User: I have a nanobody and its target, a copper chaperone from a Nitrospirota bacterium. How does the starting design sit?

Target: MKEDTLKIEGLHCGHCTALVKRSLEITKGVESAEVTLKSVKVAYDENLASREDLEAAITRFGYKVTSRRGHEPI

Starting nanobody: QVQLQESGGGLVQAGGSLRLSCAASGNTSSIPIMGWYRQAPGKEREFVAGILDDGLPAYADSVKGRFTISRDNAKNTVYLQMNSLKPEDTAVYYCAVDLRPSRSLRGVPVYWGQGTQVTVSS

The predicted pose of the binder on its target:
Amino acid sequence: MKEDTLKIEGLHCGHCTALVKRSLEITKGVESAEVTLKSVKVAYDENLASREDLEAAITRFGYKVTSRRGHEPI
Amino acid sequence: QVQLQESGGGLVQAGGSLRLSCAASGNTSSIPIMGWYRQAPGKEREFVAGILDDGLPAYADSVKGRFTISRDNAKNTVYLQMNSLKPEDTAVYYCAVDLRPSRSLRGVPVYWGQGTQVTVSS
Repeated sequence: MKEDTLKIEGLHCGHCTALVKRSLEITKGVESAEVTLKSVKVAYDENLASREDLEAAITRFGYKVTSRRGHEPI
Repeated sequence: QVQLQESGGGLVQAGGSLRLSCAASGNTSSIPIMGWYRQAPGKEREFVAGILDDGLPAYADSVKGRFTISRDNAKNTVYLQMNSLKPEDTAVYYCAVDLRPSRSLRGVPVYWGQGTQVTVSS
């Protein structure tokens, strides 16, 4: 069981954070998620969910994950 | 497998209204999240609106106050009421649904519709 905090930016809507939270909660291997306008704190089983899976659950709603700024997508 | 059938697109003058529908069929038990996305020529697909299975809606800032998302859980159908349409709303609109992941796959399976064209003339 692992816990990560991801920095995010983009959407400025509290209900959008609820969508992200729900998306993370239904992701296989995710135990819990706390979502704010600026961050996601997620507890998950790293054998069942990858960092890619967590980021996809966030970015589909217009948020960006800034803690993974690099040349290549995840 | 899930099949999504979108309808309701078309040509409308600025200030007009359209209502999009998307029915999900196939292996569709409870669908946690349904939503609408759009892609204009030369742009990336962007989120428009989403709605949880308990009915909580969320909207992109560009459409808030003009668009209303709703869903009928008995029919596994999501709707997008689009009012006060502007030329910049012109795009292909895609329905998307999130299903619970299978026991052997990672992530959340997202299924996409074929898209329906919405054109808003000035």

Expert: All structures and outcomes here are computed, with each mutation's effect inferred from a predicted complex rather than measured. Numbering runs sequentially along each chain, not by an antibody scheme.

The nanobody lies against the target helix carrying Leu19, Arg22, Ser23 and Ile26, and against Arg60 and Phe61 on another. CDR1 and framework residues Tyr37 and Phe47 cover this surface, CDR2 extends toward the target's His15, and CDR3 reaches its Lys28 and Arg60.

User: The binder's Tyr59, in CDR2, has no steady target contact. Would Y59F bind better or worse?

Expert: Neither, it's predicted to be about the same. Phe59 makes no steady contact either, so the hydroxyl seems dispensable.

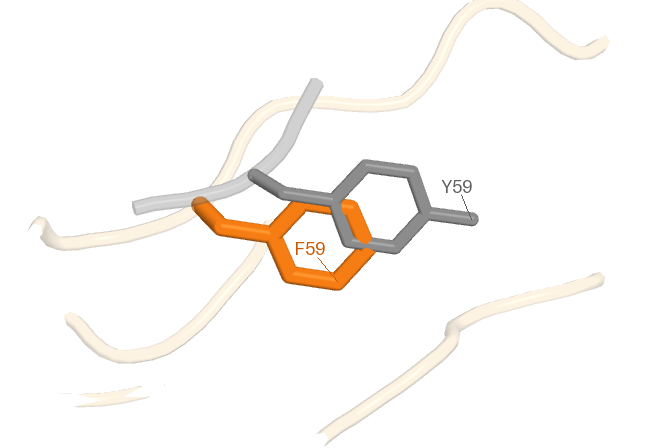
Y59F, with no target residue near enough to draw; close-ups show old side chains gray, new ones orange and target residues blue. In every panel, a dashed line is a polar contact in that particular model; the text counts only contacts that most of the models share.

User: Gly50 in CDR2 grazes the target's Leu19. Is binding lower or higher after G50N?

Expert: Far lower, as predicted. The variant has no reliable placement on the target. Glycine probably leaves room for Leu19, which a polar side chain would crowd.

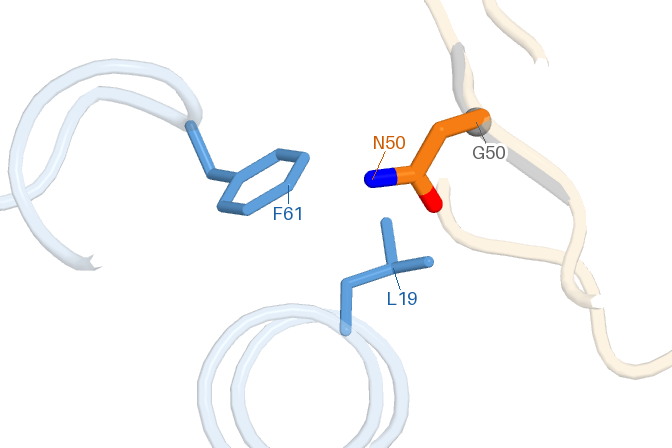
G50N laid onto the earlier pose, with the target's Leu19 and Phe61.

User: Leu52 in CDR2 rests on the target's Leu19 and Arg22. What's the verdict on L52I?

Expert: Favorable: stronger predicted binding, making this the incumbent. Ile52 keeps those contacts and adds Ala18, so branching nearer the backbone may fit the helix better. Elsewhere, the binder's Pro57 settles against His15 and its Asp61 hydrogen-bonds to His12, though its Arg100 nears the like-charged Arg22.

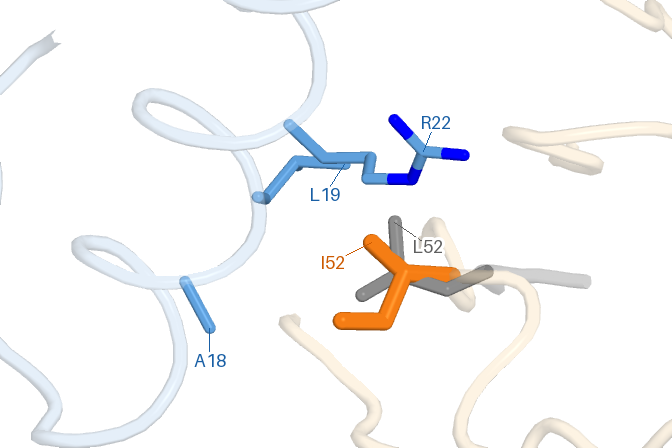
L52I with the target's Ala18, Leu19 and Arg22.

User: Leu105 in CDR3 leans on the target's Lys28. What would you anticipate from L105T?

Expert: Essentially no change in predicted binding. The smaller Thr105 only brushes Lys28, suggesting that this packing contributes little.

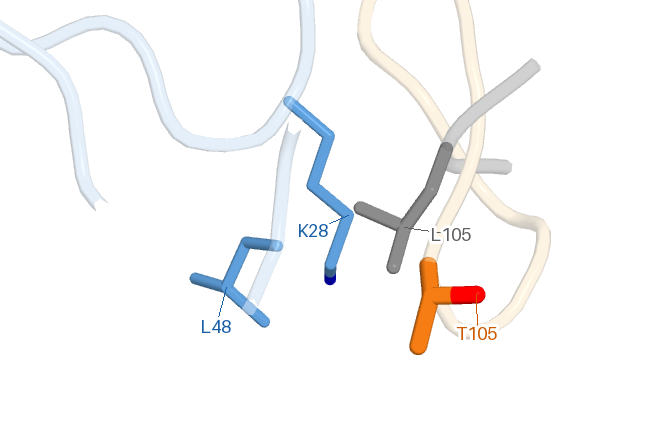
L105T with the target's Lys28 and Leu48.

User: The binder's Asp53, in CDR2, forms a salt bridge with the target's Arg22. Does D53W enhance affinity over the incumbent?

Expert: No, predicted affinity is greatly diminished, and no dependable pose emerges. Tryptophan removes Arg22's charge partner and adds considerable bulk; either could be responsible.

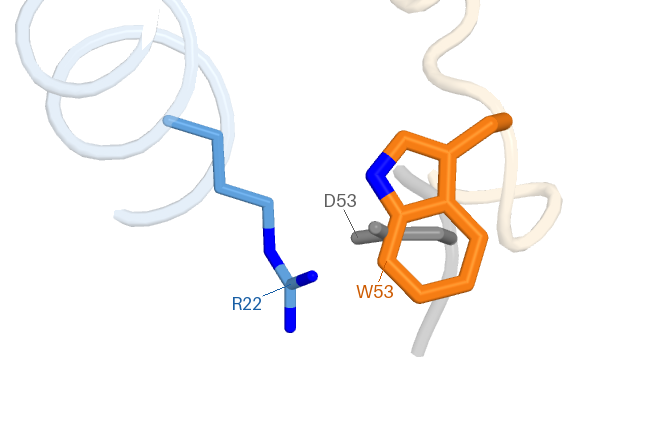
D53W with the target's Arg22.

User: Asp98 in CDR3 touches the target's Ile26 and forms a salt bridge with its Arg60. Is D98E better or worse?

Expert: About the same, in the prediction. Glu98 keeps the bridge, lies against Arg60 and hydrogen-bonds to Ser23. The binder's Tyr37 and Val110 also pack against Arg60, but the contacts gained earlier with Ala18, His15 and His12 go. Gains and losses may cancel.

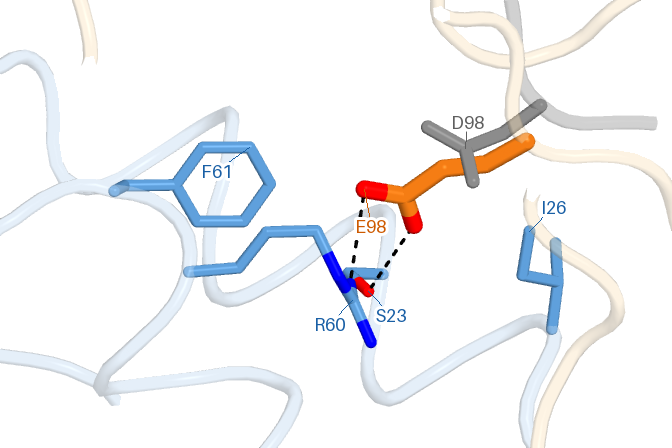
D98E with the target's Ser23, Ile26, Arg60 and Phe61.

User: Arg106 in CDR3 just reaches the target's Asp53. Is binding lower or higher with R106K?

Expert: Neither; computed binding is essentially the same. Lys106 grazes the target's Leu48 instead, and the binder's Pro32 leaves Arg22. Such glancing contacts seem interchangeable.

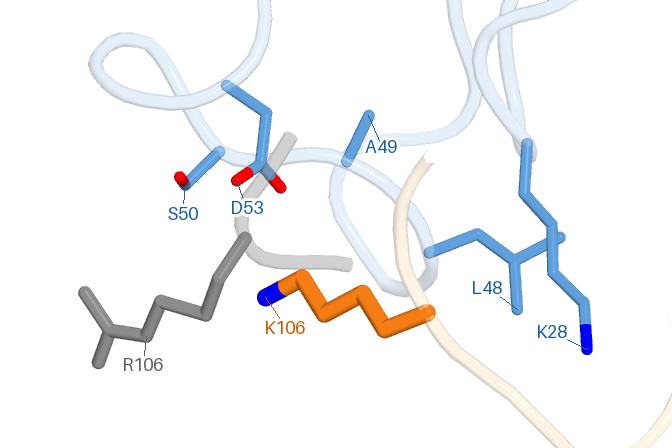
R106K with the target's Lys28, Leu48 and Asp53.

User: And the verdict on R106L, at that same arginine?

Expert: Indifferent: no real change is expected. Leu106 has no lasting target contact, so even the positive charge appears optional.

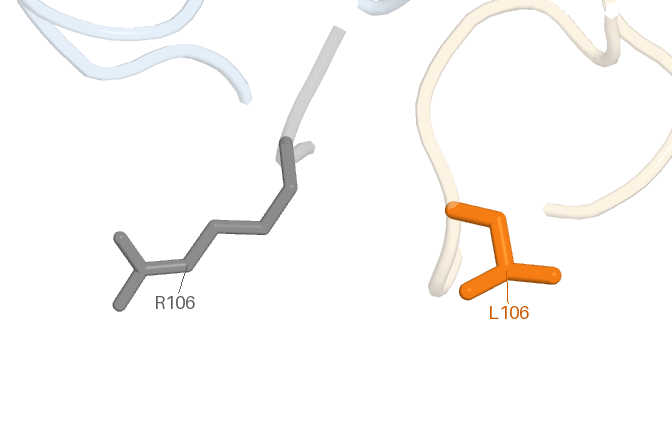
R106L, with no target residue near enough to draw.

User: Ile33 in CDR1 nestles against the target's Leu19, Arg22, Ser23 and Ile26. What do you anticipate from I33V?

Expert: A large predicted decline. The pose shifts, leaving Val33 against Phe61. The binder's Pro32, Ile52 and Pro57 lose Arg22, Ala18 and His15 respectively, while its Arg103 finds Leu48. Valine, a carbon shorter, probably cannot fill this spot in the same way.

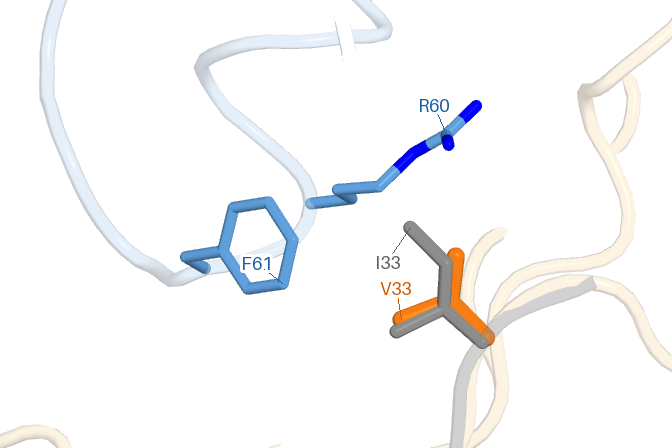
I33V with the target's Arg60 and Phe61.

User: Ser102 in CDR3 skims the target's Lys28. Does S102T enhance affinity?

Expert: Yes, predicted affinity is enhanced, and this becomes the incumbent, retaining Ile52. Thr102 has no steady target contact, so contacts don't explain the gain. Its branched side chain might steady the loop.

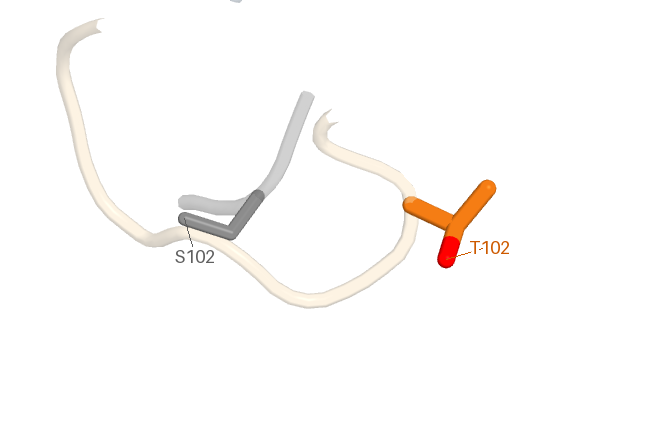
S102T, with no target residue near enough to draw.

User: Gly107 in CDR3 lightly touches the target's Thr27 and Lys28. Would G107T bind better or worse?

Expert: Worse; predicted binding drops. Thr107 grazes the target's Asp53, and the binder's Pro32 loses Arg22. New hydrogen bonds, from Arg103's backbone to the target's Lys28 and from Arg106 to the backbone of its Asn47 and Leu48, don't compensate. Glycine may permit a loop shape that threonine resists.

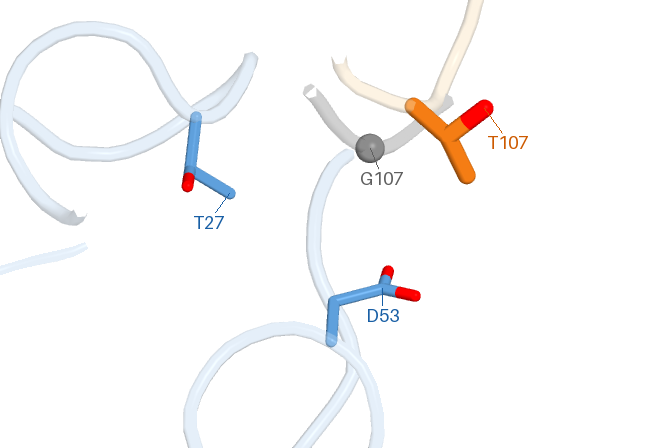
G107T with the target's Thr27 and Asp53.

User: Back to Ile33, which sits on the target's Leu19, Arg22, Ser23 and Ile26. Is binding lower or higher after I33L?

Expert: Much lower, the prediction says. Leu33 keeps Leu19, Ser23 and Ile26 and adds Phe61, but both it and the binder's Pro32 lose Arg22. Since valine also fares badly, the site seems to need isoleucine's length and branching together.

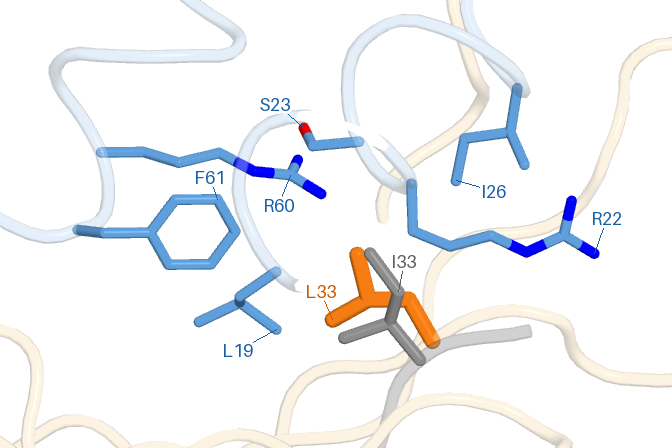
I33L with the target's Leu19, Arg22, Ser23, Ile26 and Phe61.

User: The binder's Asp98 still has its salt bridge to the target's Arg60. What's the verdict on D98F?

Expert: Favorable: binding is predicted to strengthen, and Phe98 joins Ile52 and Thr102 in the incumbent. The ring packs against Arg60 and Phe61. The binder's Asp61 also presses against His12 and its Lys64 hydrogen-bonds to that residue's backbone, while its Pro101 leaves Ile26. Aromatic rings pair well with arginine and with each other, which plausibly beats the charge pairing of either aspartate or glutamate.

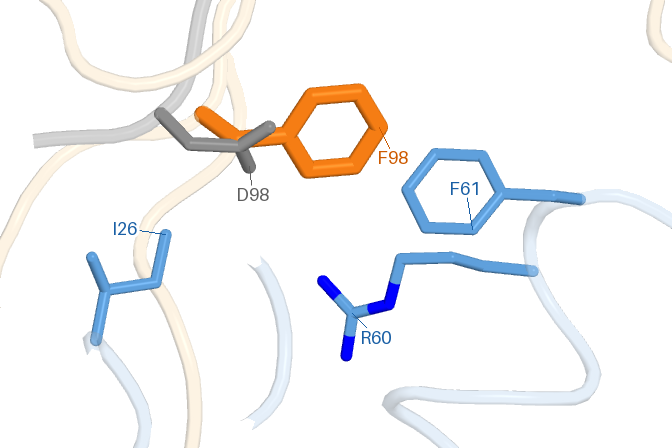
D98F with the target's Ile26, Arg60 and Phe61.

User: Pro57 in CDR2 lies against the target's His15. What would you anticipate from P57T?

Expert: A steep decline in modelled binding. Thr57 hardly reaches His15, and the binder's Asp61 and Lys64 lose His12. Proline likely supplies both a packing surface and a rigid backbone that positions this stretch.

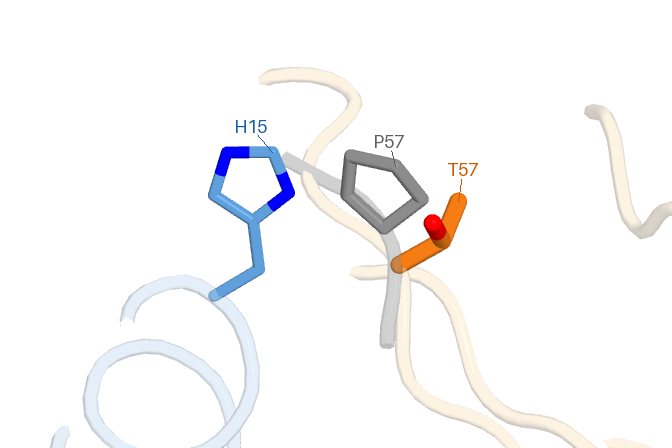
P57T with the target's His15.

User: Pro109 in CDR3 makes no steady target contact. Does P109E enhance affinity?

Expert: Yes, in the prediction, so Glu109 is carried into the incumbent. It has no steady contact either, but the binder's Arg100 gains a hydrogen bond to the target's Glu25 backbone, while its Val108 leaves Arg60. The effect looks indirect, perhaps letting CDR3 settle differently.

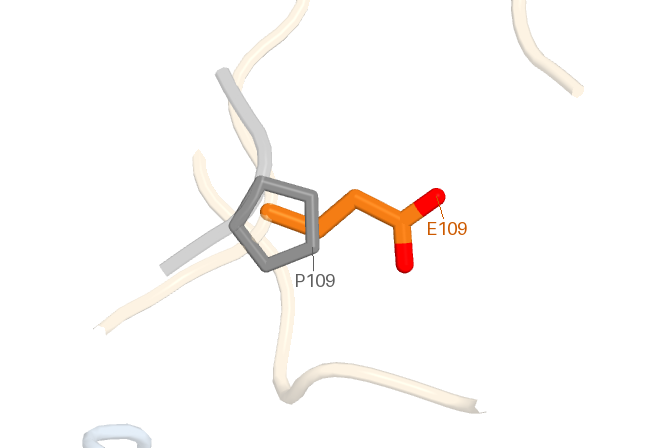
P109E, with no target residue near enough to draw.

User: Leu99 in CDR3 brushes the target's Ile26. Is L99V better or worse?

Expert: Neither, expected binding is about the same. Val99 brushes Ile26 too, and so light a contact apparently tolerates either shape.

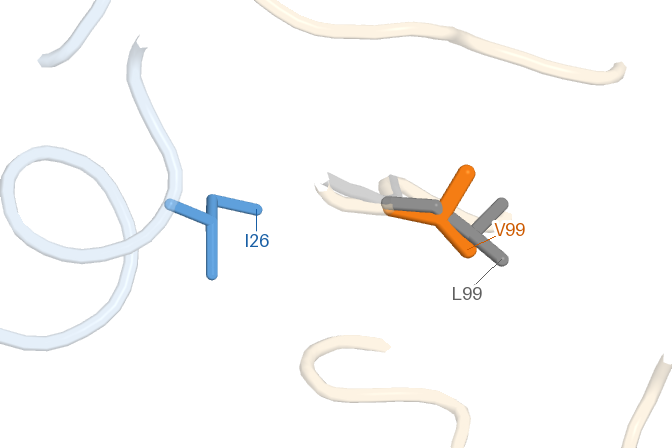
L99V with the target's Ile26.

User: Val108 in CDR3 packs against the target's Ile26 and Thr27. Is binding lower or higher after V108A?

Expert: Essentially the same, as computed. Ala108 keeps Ile26 and loses Thr27, suggesting that a methyl group suffices here.

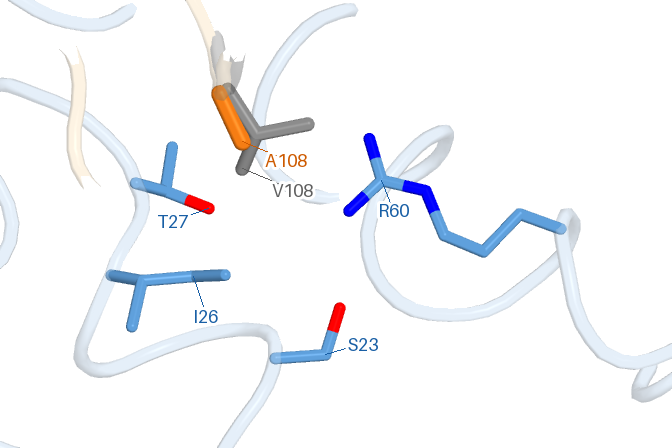
V108A with the target's Ser23, Ile26, Thr27 and Arg60.

User: Ser104 in CDR3 grazes the target's Lys28. What's the verdict on S104L?

Expert: Indifferent: no real predicted change. Leu104 finds no steady partner, so its added bulk probably faces solvent.

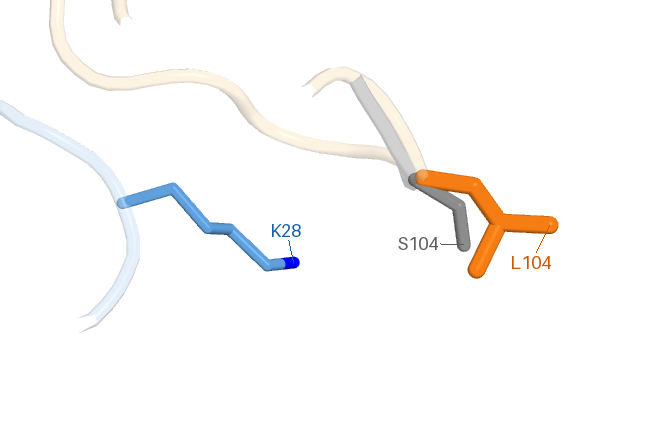
S104L with the target's Lys28.

User: Leu56 in CDR2 rests against the target's His15. What do you anticipate from L56S?

Expert: Essentially no predicted change. Ser56 still contacts His15, while the binder's Ile33 picks up Ile26 and its Arg106 hydrogen-bonds to Leu48's backbone. A large hydrophobic side chain seems unnecessary here.

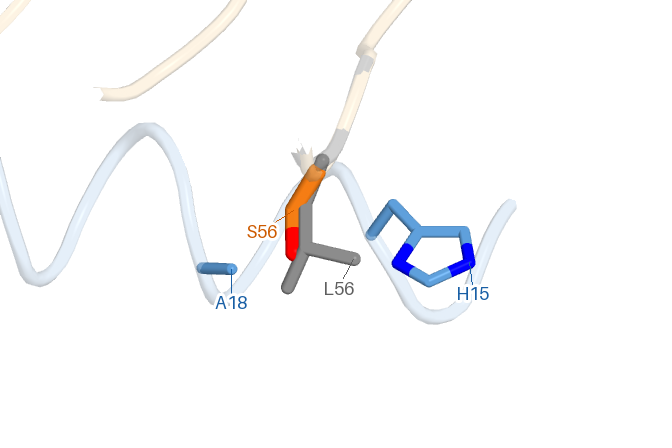
L56S with the target's His15 and Ala18.

User: Which design comes out best overall?

Expert: The incumbent carrying L52I, D98F, S102T and P109E. It is predicted to bind far better than the start, with a confidently modelled interface.

Final nanobody: QVQLQESGGGLVQAGGSLRLSCAASGNTSSIPIMGWYRQAPGKEREFVAGIIDDGLPAYADSVKGRFTISRDNAKNTVYLQMNSLKPEDTAVYYCAVFLRPTRSLRGVEVYWGQGTQVTVSS

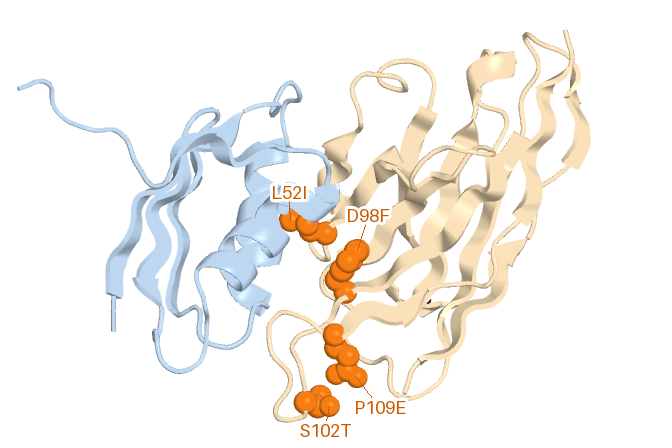
The whole final complex, with the target pale blue, the binder pale orange and side chains that differ from the start as orange spheres.

User: What does this target want from a binder?

Expert: The predictions favor closely fitted hydrophobic packing on the target's Leu19, Arg22 and Phe61. On the binder, that means isoleucine at 33 and 52, with Phe47 alongside and glycine leaving space at 50. They favor phenylalanine over an acid at 98, against the target's Arg60 and Phe61, yet keep the binder's Asp53 opposite Arg22. Proline suits 57, against the target's His15, and may help the binder's Asp61 and Lys64 reach His12.

In CDR3, they favor Gly107, along with Thr102 and Glu109, which seem to act indirectly. Binder positions 56, 59, 99, 104, 105, 106 and 108 tolerate the substitutions tried. The changes to avoid are reshaping Ile33 even conservatively, adding side chains at Gly50 or Gly107, exchanging the binder's Asp53 for a bulky aromatic, and giving up Pro57's ring.